Student: The target is a DUF4375 domain-containing protein: MHIQTFIFLENEQKHVNITEQDRIQVYIQQKEDWLEDGFLNLDGTISFTQNGIMQGADHSDELAPLWQYYADALKNCLEDGSATFYFPNTPIEVCFKKISENRFSLTIDQEEAVYDTSDFIQAFKQAALSFHQLVEIISDKKYEDDLLEKIESLSQ

The starting binder is: SMSALEVISIASSLFMAGRRDEFRELVRRYMLGGFDADAFQFDALLYHIAVLKELGYDPEEAKRFIKSFFRTVRYGVSEARKEKAQ

Structure prediction before any mutation:
């Protein structure tokens, strides 16, 4: 089970993994509008991979609210059995649907895959933390949101 | 009271006219009325795709408009949530 975040580098027209921290920092240093009215101008993708099936990599959007939406939806799915949202700025529908206590489905733009719940939560928390840490570094802690609080509530 | 589509139509008109404070207040009031933020996001996305095409926006102008619009919606949702917590 892997969940990965990719940053879109406008000057290169290319997505790079958030692990390429130096390259992303150079990009941010050259981008005059990386923080605009308190909003983080950071676009990219979030991919979900289990058993050789990958979802989400083709759908780029504003990463900060996208992480927020995924975190909210996962929580609502675990509590209420399902959740649906659209990407922040793109008509891409996402649906989480509980199958059992140990399994749920994730549909992104009509492409469905099934995940083990505990494996997904563990991978999700690690990927969200990695994104949060990257943002702390590149923004010198000037950008704040509640992503860490949301993923802590998933400890069950 | 107004339907979600009526709210979205008025909010879009205020935003296009540059009346940002009235737009934010409308969104805030609607959210305080107990409407789901995700349902508003969904209906507003569909509305704007249709309306911006009718108004002749090219794809890049439409993307910038949508991004600016929903950043303002998210701000209004945040303000409404803070008020409920008090």
């Amino acid at each position: 089970m892997h969940i990965q975040t990719f940053i879109f580098l406008e000057n290169e027209q290319k997505h790079v993994n958030i692990t390429e921290q130096d390259r992303i920092q150079v990009y941010i240093q050259q981008k005059e509008d990386w923080l605009e009215d308190g909003f983080l101008n950071l676009d990219g993708t979030i991919s979900f991979t289990q058993n050789g099936i990958m979802q989400g990599a083709d759908h780029s959007d504003e990463l900060a609210p996208l992480w927020q939406y995924y975190a909210d939806a996962l929580k609502n799915c675990l509590e209420d059995g399902s959740a649906t949202f659209y990407f922040p700025n793109t008509p891409i529908e996402v649906c989480f649907k509980k199958i059992s206590e140990n399994r749920f489905s994730l549909t992104i733009d009509q492409e469905e895959a099934v995940y083990d719940t505990s494996d997904f939560i563990q991978a999700f928390k690690q990927a969200a933390l990695s994104f949060h840490q990257l943002v702390e570094i590149i923004s010198d802690k000037k950008y704040e949101d509640d992503l860490l609080e949301k993923i802590e509530s998933l400890s069950q | 009271s107004m339907s979600a589509l009526e709210v979205i139509s008025i909010a879009s008109s205020l935003f296009m006219a540059g009346r940002r404070d009235e737009f934010r207040e409308l969104v805030r009031r609607y959210m305080l009325g107990g409407f789901d933020a995700d349902a508003f996001q969904f209906d507003a996305l569909l509305y704007h795709i249709a309306v911006l095409k009718e108004l002749g926006y090219d794809p890049e102008e439409a993307k910038r408009f949508i991004k600016s619009f929903f950043r303002t919606v998210r701000y209004g949702v945040s303000e409404a949530r803070k008020e409920k917590a008090q």

Tutor: Every structure here is a computed model, and every outcome is a prediction rather than a measurement.

Student: What happens when the binder takes isoleucine 66 to leucine and arginine 71 to isoleucine?

Tutor: Computed binding goes down sharply, with no reliable placement of the binder. Its Ile66 originally rests against target Asn89, while its Arg71 forms salt bridges with target Glu36 and Glu62. Losing that charge is the likelier cause.

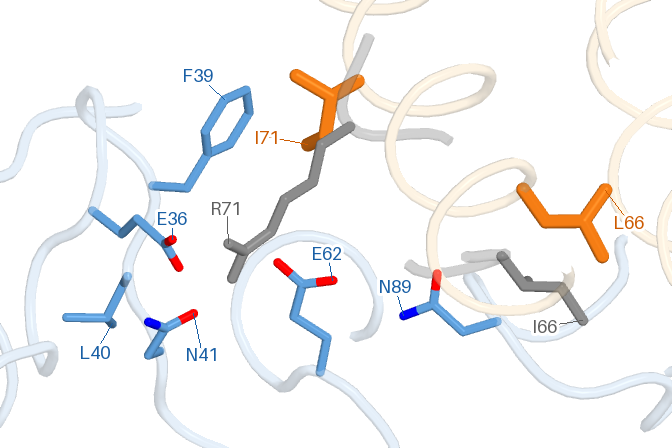
Binder edits isoleucine 66 to leucine and arginine 71 to isoleucine are overlaid on the earlier pose, with old side chains gray, new ones orange, and target residues, including Glu36, Glu62 and Asn89, blue. Dashes in these pictures mark polar contacts in a single prediction; only those that persist from model to model count as bonds in the text.

Student: What about aspartate 38 to leucine?

Tutor: Predicted affinity is about the same. Aspartate grazes target Thr84, whereas leucine settles against target Thr84 and Tyr86. Binder Gln41 loses its hydrogen bond to the target's Pro88 backbone, perhaps offsetting that gain.

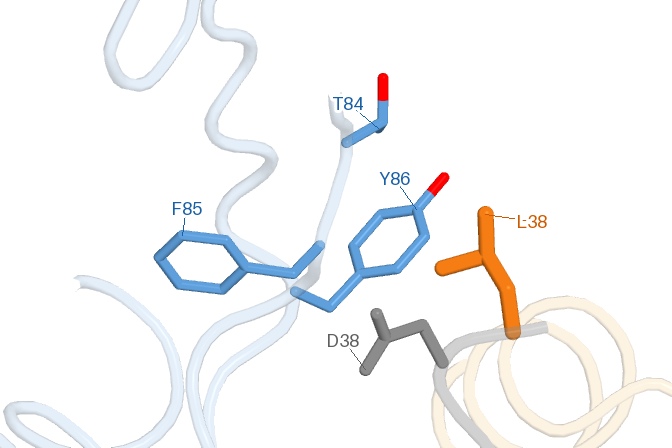
Binder aspartate 38 to leucine is shown with target Thr84, Phe85 and Tyr86.

Student: And phenylalanine 65 to leucine with phenylalanine 70 to methionine?

Tutor: This design far outperforms the start in silico, and both edits carry forward. Their own contacts don't explain it: before and after, position 65 has no lasting target contact and position 70 only skims target Pro88 and Asn89. Binder Arg74 gains hydrogen bonds to that proline's backbone and that asparagine, so the benefit may be indirect.

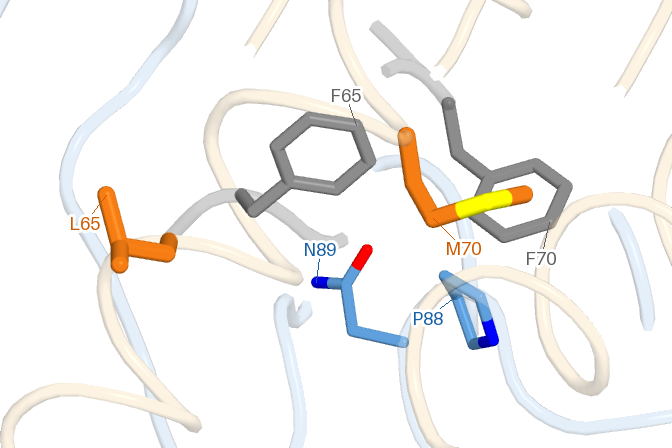
Binder phenylalanine 65 to leucine and phenylalanine 70 to methionine appear with target Pro88 and Asn89.

Student: How do lysine 67 to serine and arginine 74 to lysine fare?

Tutor: Predicted affinity decreases greatly, and the binder's placement becomes uncertain. Serine cannot replace binder Lys67's salt bridge to target Asp43. Lysine at 74 stays positive but lacks arginine's branched hydrogen-bonding tip. Either loss could matter.

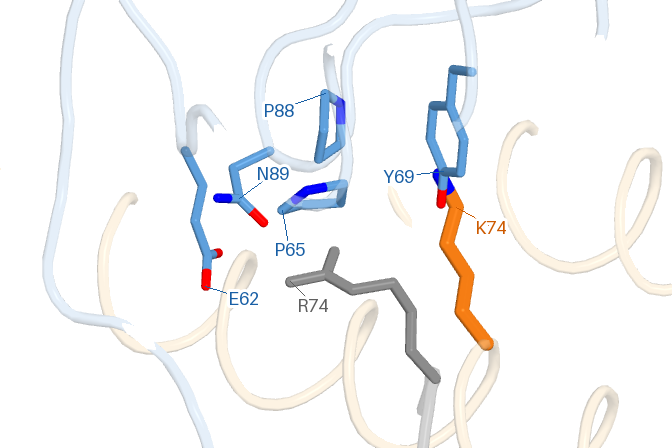
Binder arginine 74 to lysine is overlaid on the earlier pose beside target Glu62, Pro88 and Asn89.

Student: What about leucine 45 to histidine with arginine 74 to methionine?

Tutor: Computed binding goes far down, leaving no dependable model of the complex. Binder Leu45 had lain against the target loop from Asn89 to Pro91, which may suit polar histidine less. Methionine also cannot supply binder Arg74's salt bridge to target Glu62.

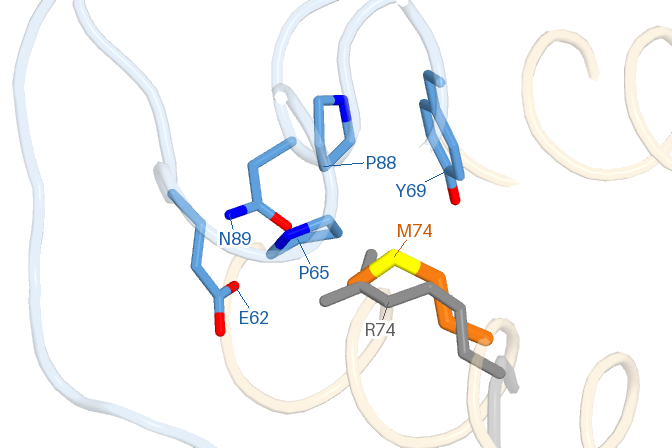
Binder arginine 74 to methionine is shown with target Glu62, Pro88 and Asn89.

Student: And arginine 74 to isoleucine alone?

Tutor: It underperforms the best design so far by a wide margin in silico. The bonds to target Glu62, Pro88 and Asn89 give way to a faint contact with target Tyr69, and binder Arg71 loses its hydrogen bond to the target's Leu40 backbone. This site appears to need a long, charged hydrogen-bond donor.

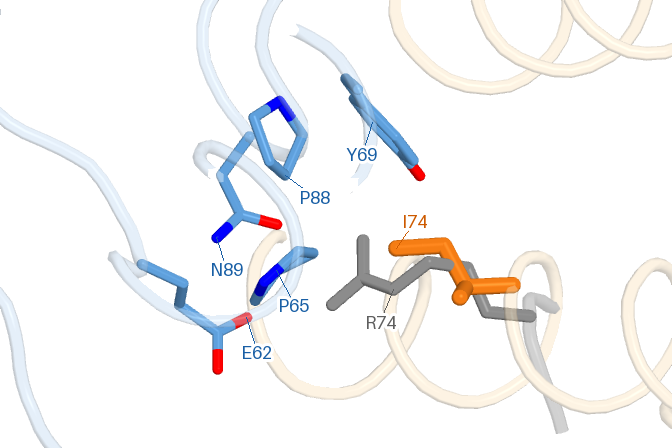
Binder arginine 74 to isoleucine appears with target Glu62, Tyr69, Pro88 and Asn89.

Student: What does histidine 48 to isoleucine do?

Tutor: Predicted affinity is essentially unchanged, so histidine stays. Neither side chain consistently reaches the target, which probably explains the tolerance.

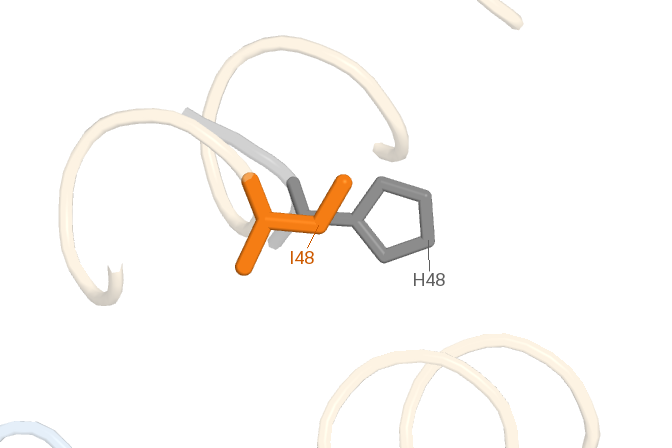
Binder histidine 48 to isoleucine is shown with no target residue close enough to draw.

Student: How about glutamine 41 to tryptophan with leucine 45 to glutamine?

Tutor: Computed binding goes down steeply. Tryptophan makes fuller contact with target Tyr69, and the new glutamine hydrogen-bonds to the backbone of target Phe87 and Pro88. However, leucine's packing against target Asn89 and Pro91 disappears. Burying a polar group costs it its bonds to water, so the new hydrogen bonds may not compensate, though tryptophan could also be responsible.

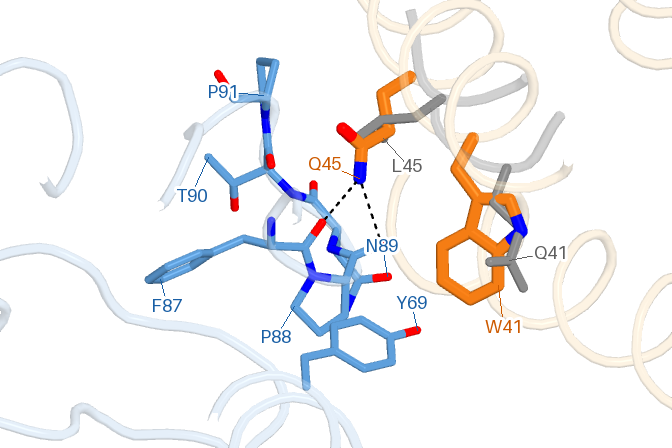
Binder glutamine 41 to tryptophan and leucine 45 to glutamine appear with target Tyr69 and Phe87 through Pro91.

Student: And isoleucine 66 to tyrosine with arginine 74 to leucine?

Tutor: There is a large decrease in predicted affinity, with no trustworthy pose. Leucine cannot make binder Arg74's polar bonds, which may be explanation enough. The effect of a bulkier residue beside target Asn89 cannot be separated out.

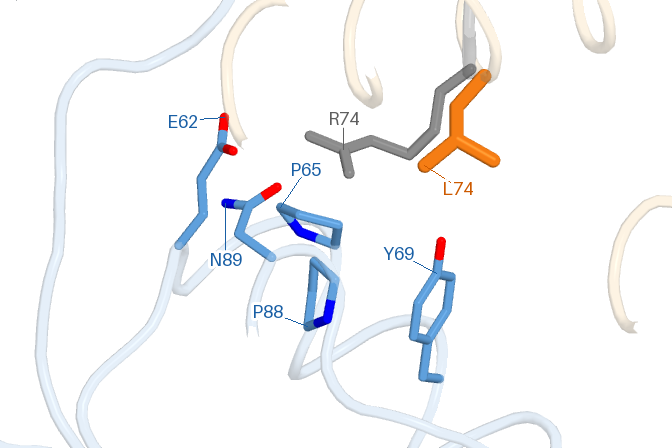
Binder arginine 74 to leucine is overlaid on the earlier pose near target Glu62, Pro88 and Asn89.

Student: What about arginine 71 to tyrosine with arginine 74 to phenylalanine?

Tutor: The design heavily underperforms in silico and finds no convincing placement. Both arginines pair with target Glu62, and uncharged rings presumably cannot satisfy that acidic patch.

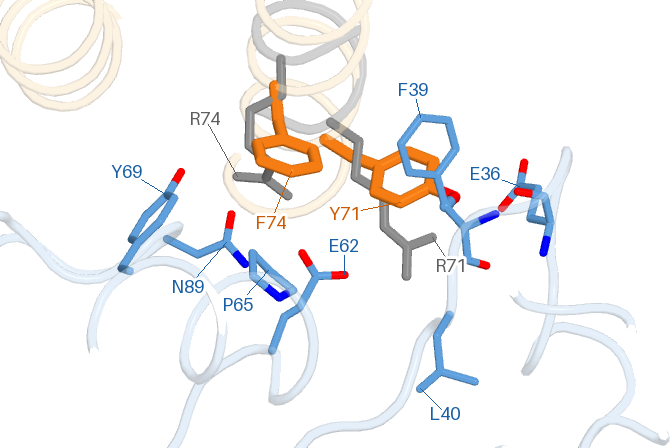
Binder arginine 71 to tyrosine and arginine 74 to phenylalanine appear with target Glu36, Phe39 and Glu62.

Student: And arginine 71 to leucine by itself?

Tutor: Computed binding goes down drastically, and the pose is again uncertain. Besides bridging two target glutamates, this arginine lies against target Phe39 and hydrogen-bonds to the target's Asn41 and Leu40 backbone. Leucine offers only nonpolar contact, which appears insufficient.

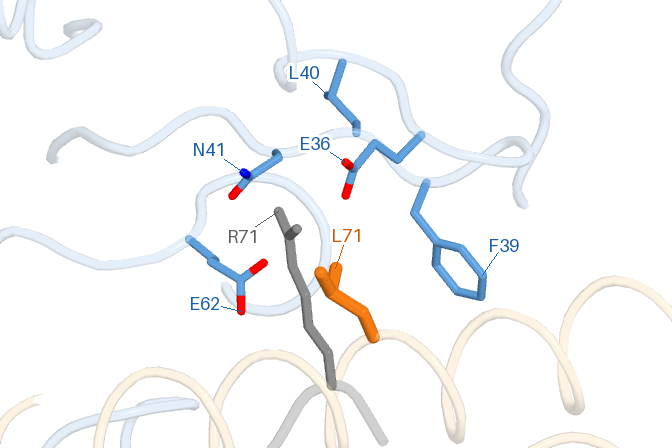
Binder arginine 71 to leucine is shown with target Glu36, Phe39, Leu40, Asn41 and Glu62.

Student: What comes of phenylalanine 42 to arginine with tyrosine 75 to serine?

Tutor: Predicted affinity increases, making this the best design so far. Position 42 still leans on target Tyr86, and position 75 still just brushes target Phe39. Elsewhere, binder Gln41 and Arg74 gain packing with target Tyr69, and binder Leu46 with target Tyr86, while binder Leu45 loses target Pro91. That adjustment may explain the gain, but neither edit can take sole credit.

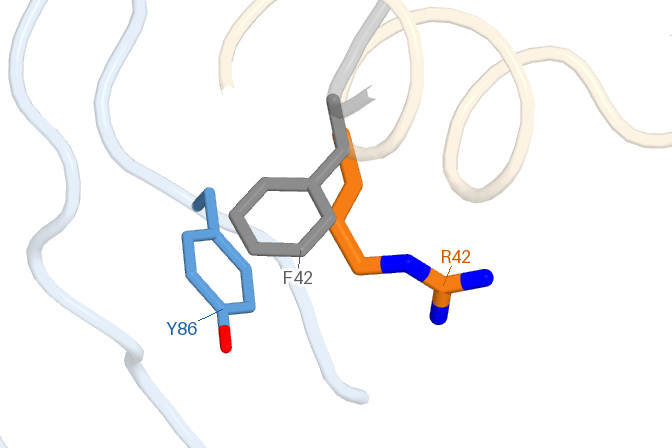
Binder phenylalanine 42 to arginine appears beside target Tyr86.

Student: How about lysine 67 to arginine with arginine 74 to serine?

Tutor: In silico, it underperforms severely, and the binder shifts. Arginine at 67 keeps the salt bridge to target Asp43, but serine trades binder Arg74's whole network for contact with target Phe39. That makes serine the likelier cause.

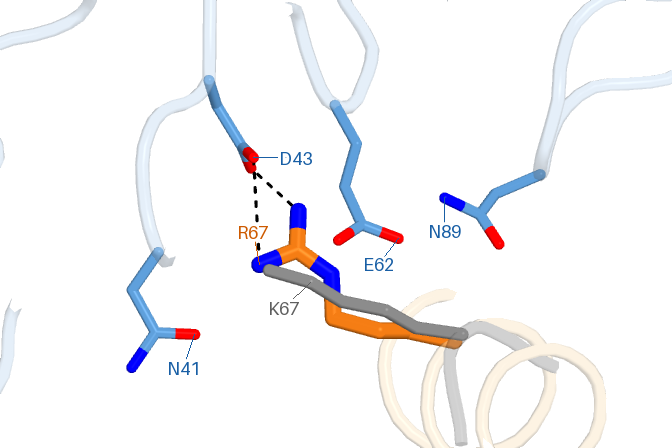
Binder lysine 67 to arginine is shown with target Asp43, Glu62 and Asn89.

Student: And leucine 45 to tyrosine with leucine 46 to tyrosine?

Tutor: Predicted affinity decreases sharply. Both rings reach target Pro91, with position 46 leaving target Tyr86. Binder Ile49 loses that proline, and binder Gln41 loses target Tyr69. The larger side chains seem to displace useful contacts even as new ones form.

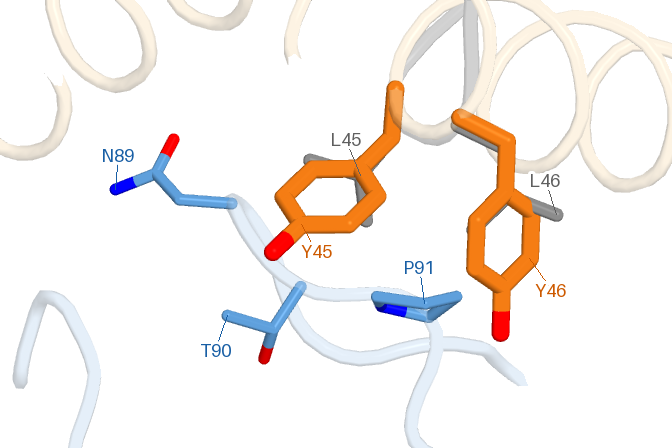
Binder leucine 45 to tyrosine and leucine 46 to tyrosine appear with target Asn89, Thr90 and Pro91, with the old binder overlaid on the new pose.

Student: What does aspartate 38 to phenylalanine do?

Tutor: Computed binding goes up, and the edit is kept. Aspartate only skims target Asn76 and Thr84, whereas the ring nestles among target Tyr69, Asp72, Ala73 and Phe85. Binder Arg81 also gains a salt bridge to target Asp72. Phenylalanine probably fills a space between helix and strand that leucine, in an earlier design, does not reach.

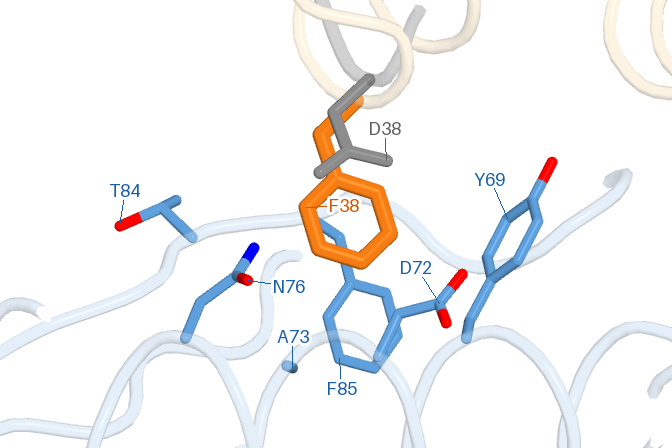
Binder aspartate 38 to phenylalanine is shown with target Tyr69, Asp72, Ala73 and Phe85.

Student: What about leucine 46 to isoleucine with arginine 81 to histidine?

Tutor: Predicted affinity holds roughly level, and neither edit is kept. Isoleucine preserves the contact with target Tyr86. Histidine gives up the salt bridge to target Asp72 but also removes a positive charge near target Lys150, so those effects may cancel.

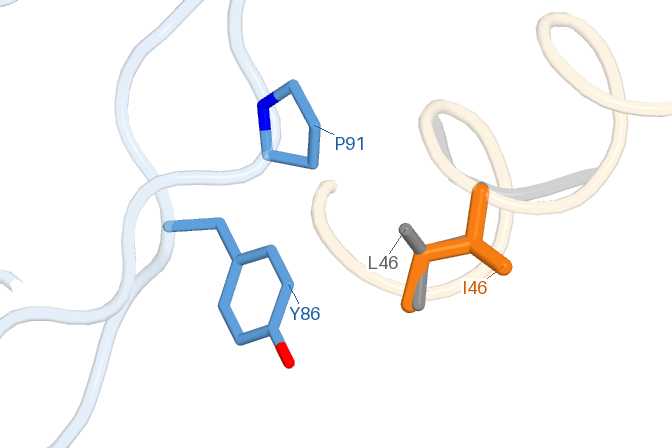
Binder leucine 46 to isoleucine appears with target Tyr86 and Pro91.

Student: And phenylalanine 38 to aspartate with leucine 46 to asparagine?

Tutor: Computed binding goes down. The ring's contacts and binder Arg81's salt bridge vanish, and asparagine only grazes target Tyr86 and Pro91. Losing nonpolar packing at either position could contribute.

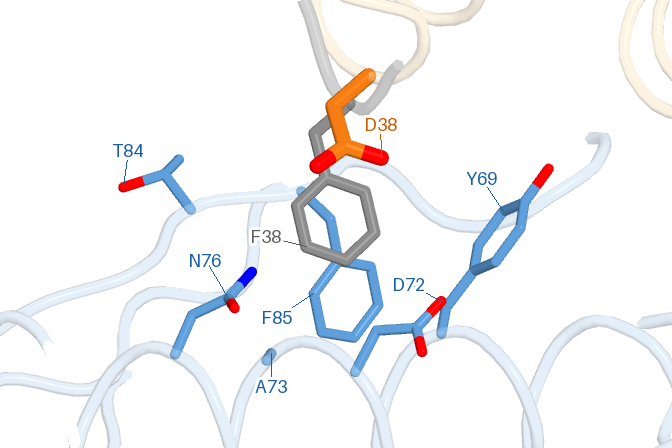
Binder phenylalanine 38 to aspartate is shown with target Tyr69, Asp72, Thr84 and Phe85.

Student: Which design is best overall?

Tutor: The one combining aspartate 38 to phenylalanine, phenylalanine 42 to arginine, phenylalanine 65 to leucine, phenylalanine 70 to methionine and tyrosine 75 to serine. It far outperforms the start in silico, and its sequence is: SMSALEVISIASSLFMAGRRDEFRELVRRYMLGGFDAFAFQRDALLYHIAVLKELGYDPEEAKRLIKSFMRTVRSGVSEARKEKAQ

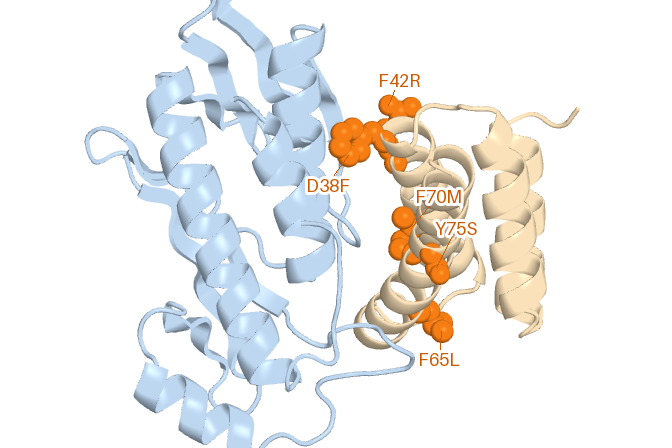
The final complex shows the target in pale blue, the binder in pale orange, and side chains that differ from the start as orange spheres.

Student: So what does this target want from a binder?

Tutor: On the binder's fourth helix, the predictions favor Arg71 and Arg74, which supply charge and hydrogen bonds to the target's loops, including Glu62. Binder Lys67 adds a salt bridge to target Asp43, and binder Ile66 meets target Asn89, though neither is edited alone. Binder Leu65 and Met70 are favored as a pair, as are Arg42 and Ser75.

On the third helix, the predictions favor an aromatic ring at 38, near target Tyr69 and Phe85, and medium-sized aliphatic side chains at 45, 46 and 49, along target Tyr86 to Pro91. Designs with polar or bulky replacements at 45 or 46 underperform in silico, although each carries a second edit. Above all, the predictions argue against replacing binder Arg71 or Arg74.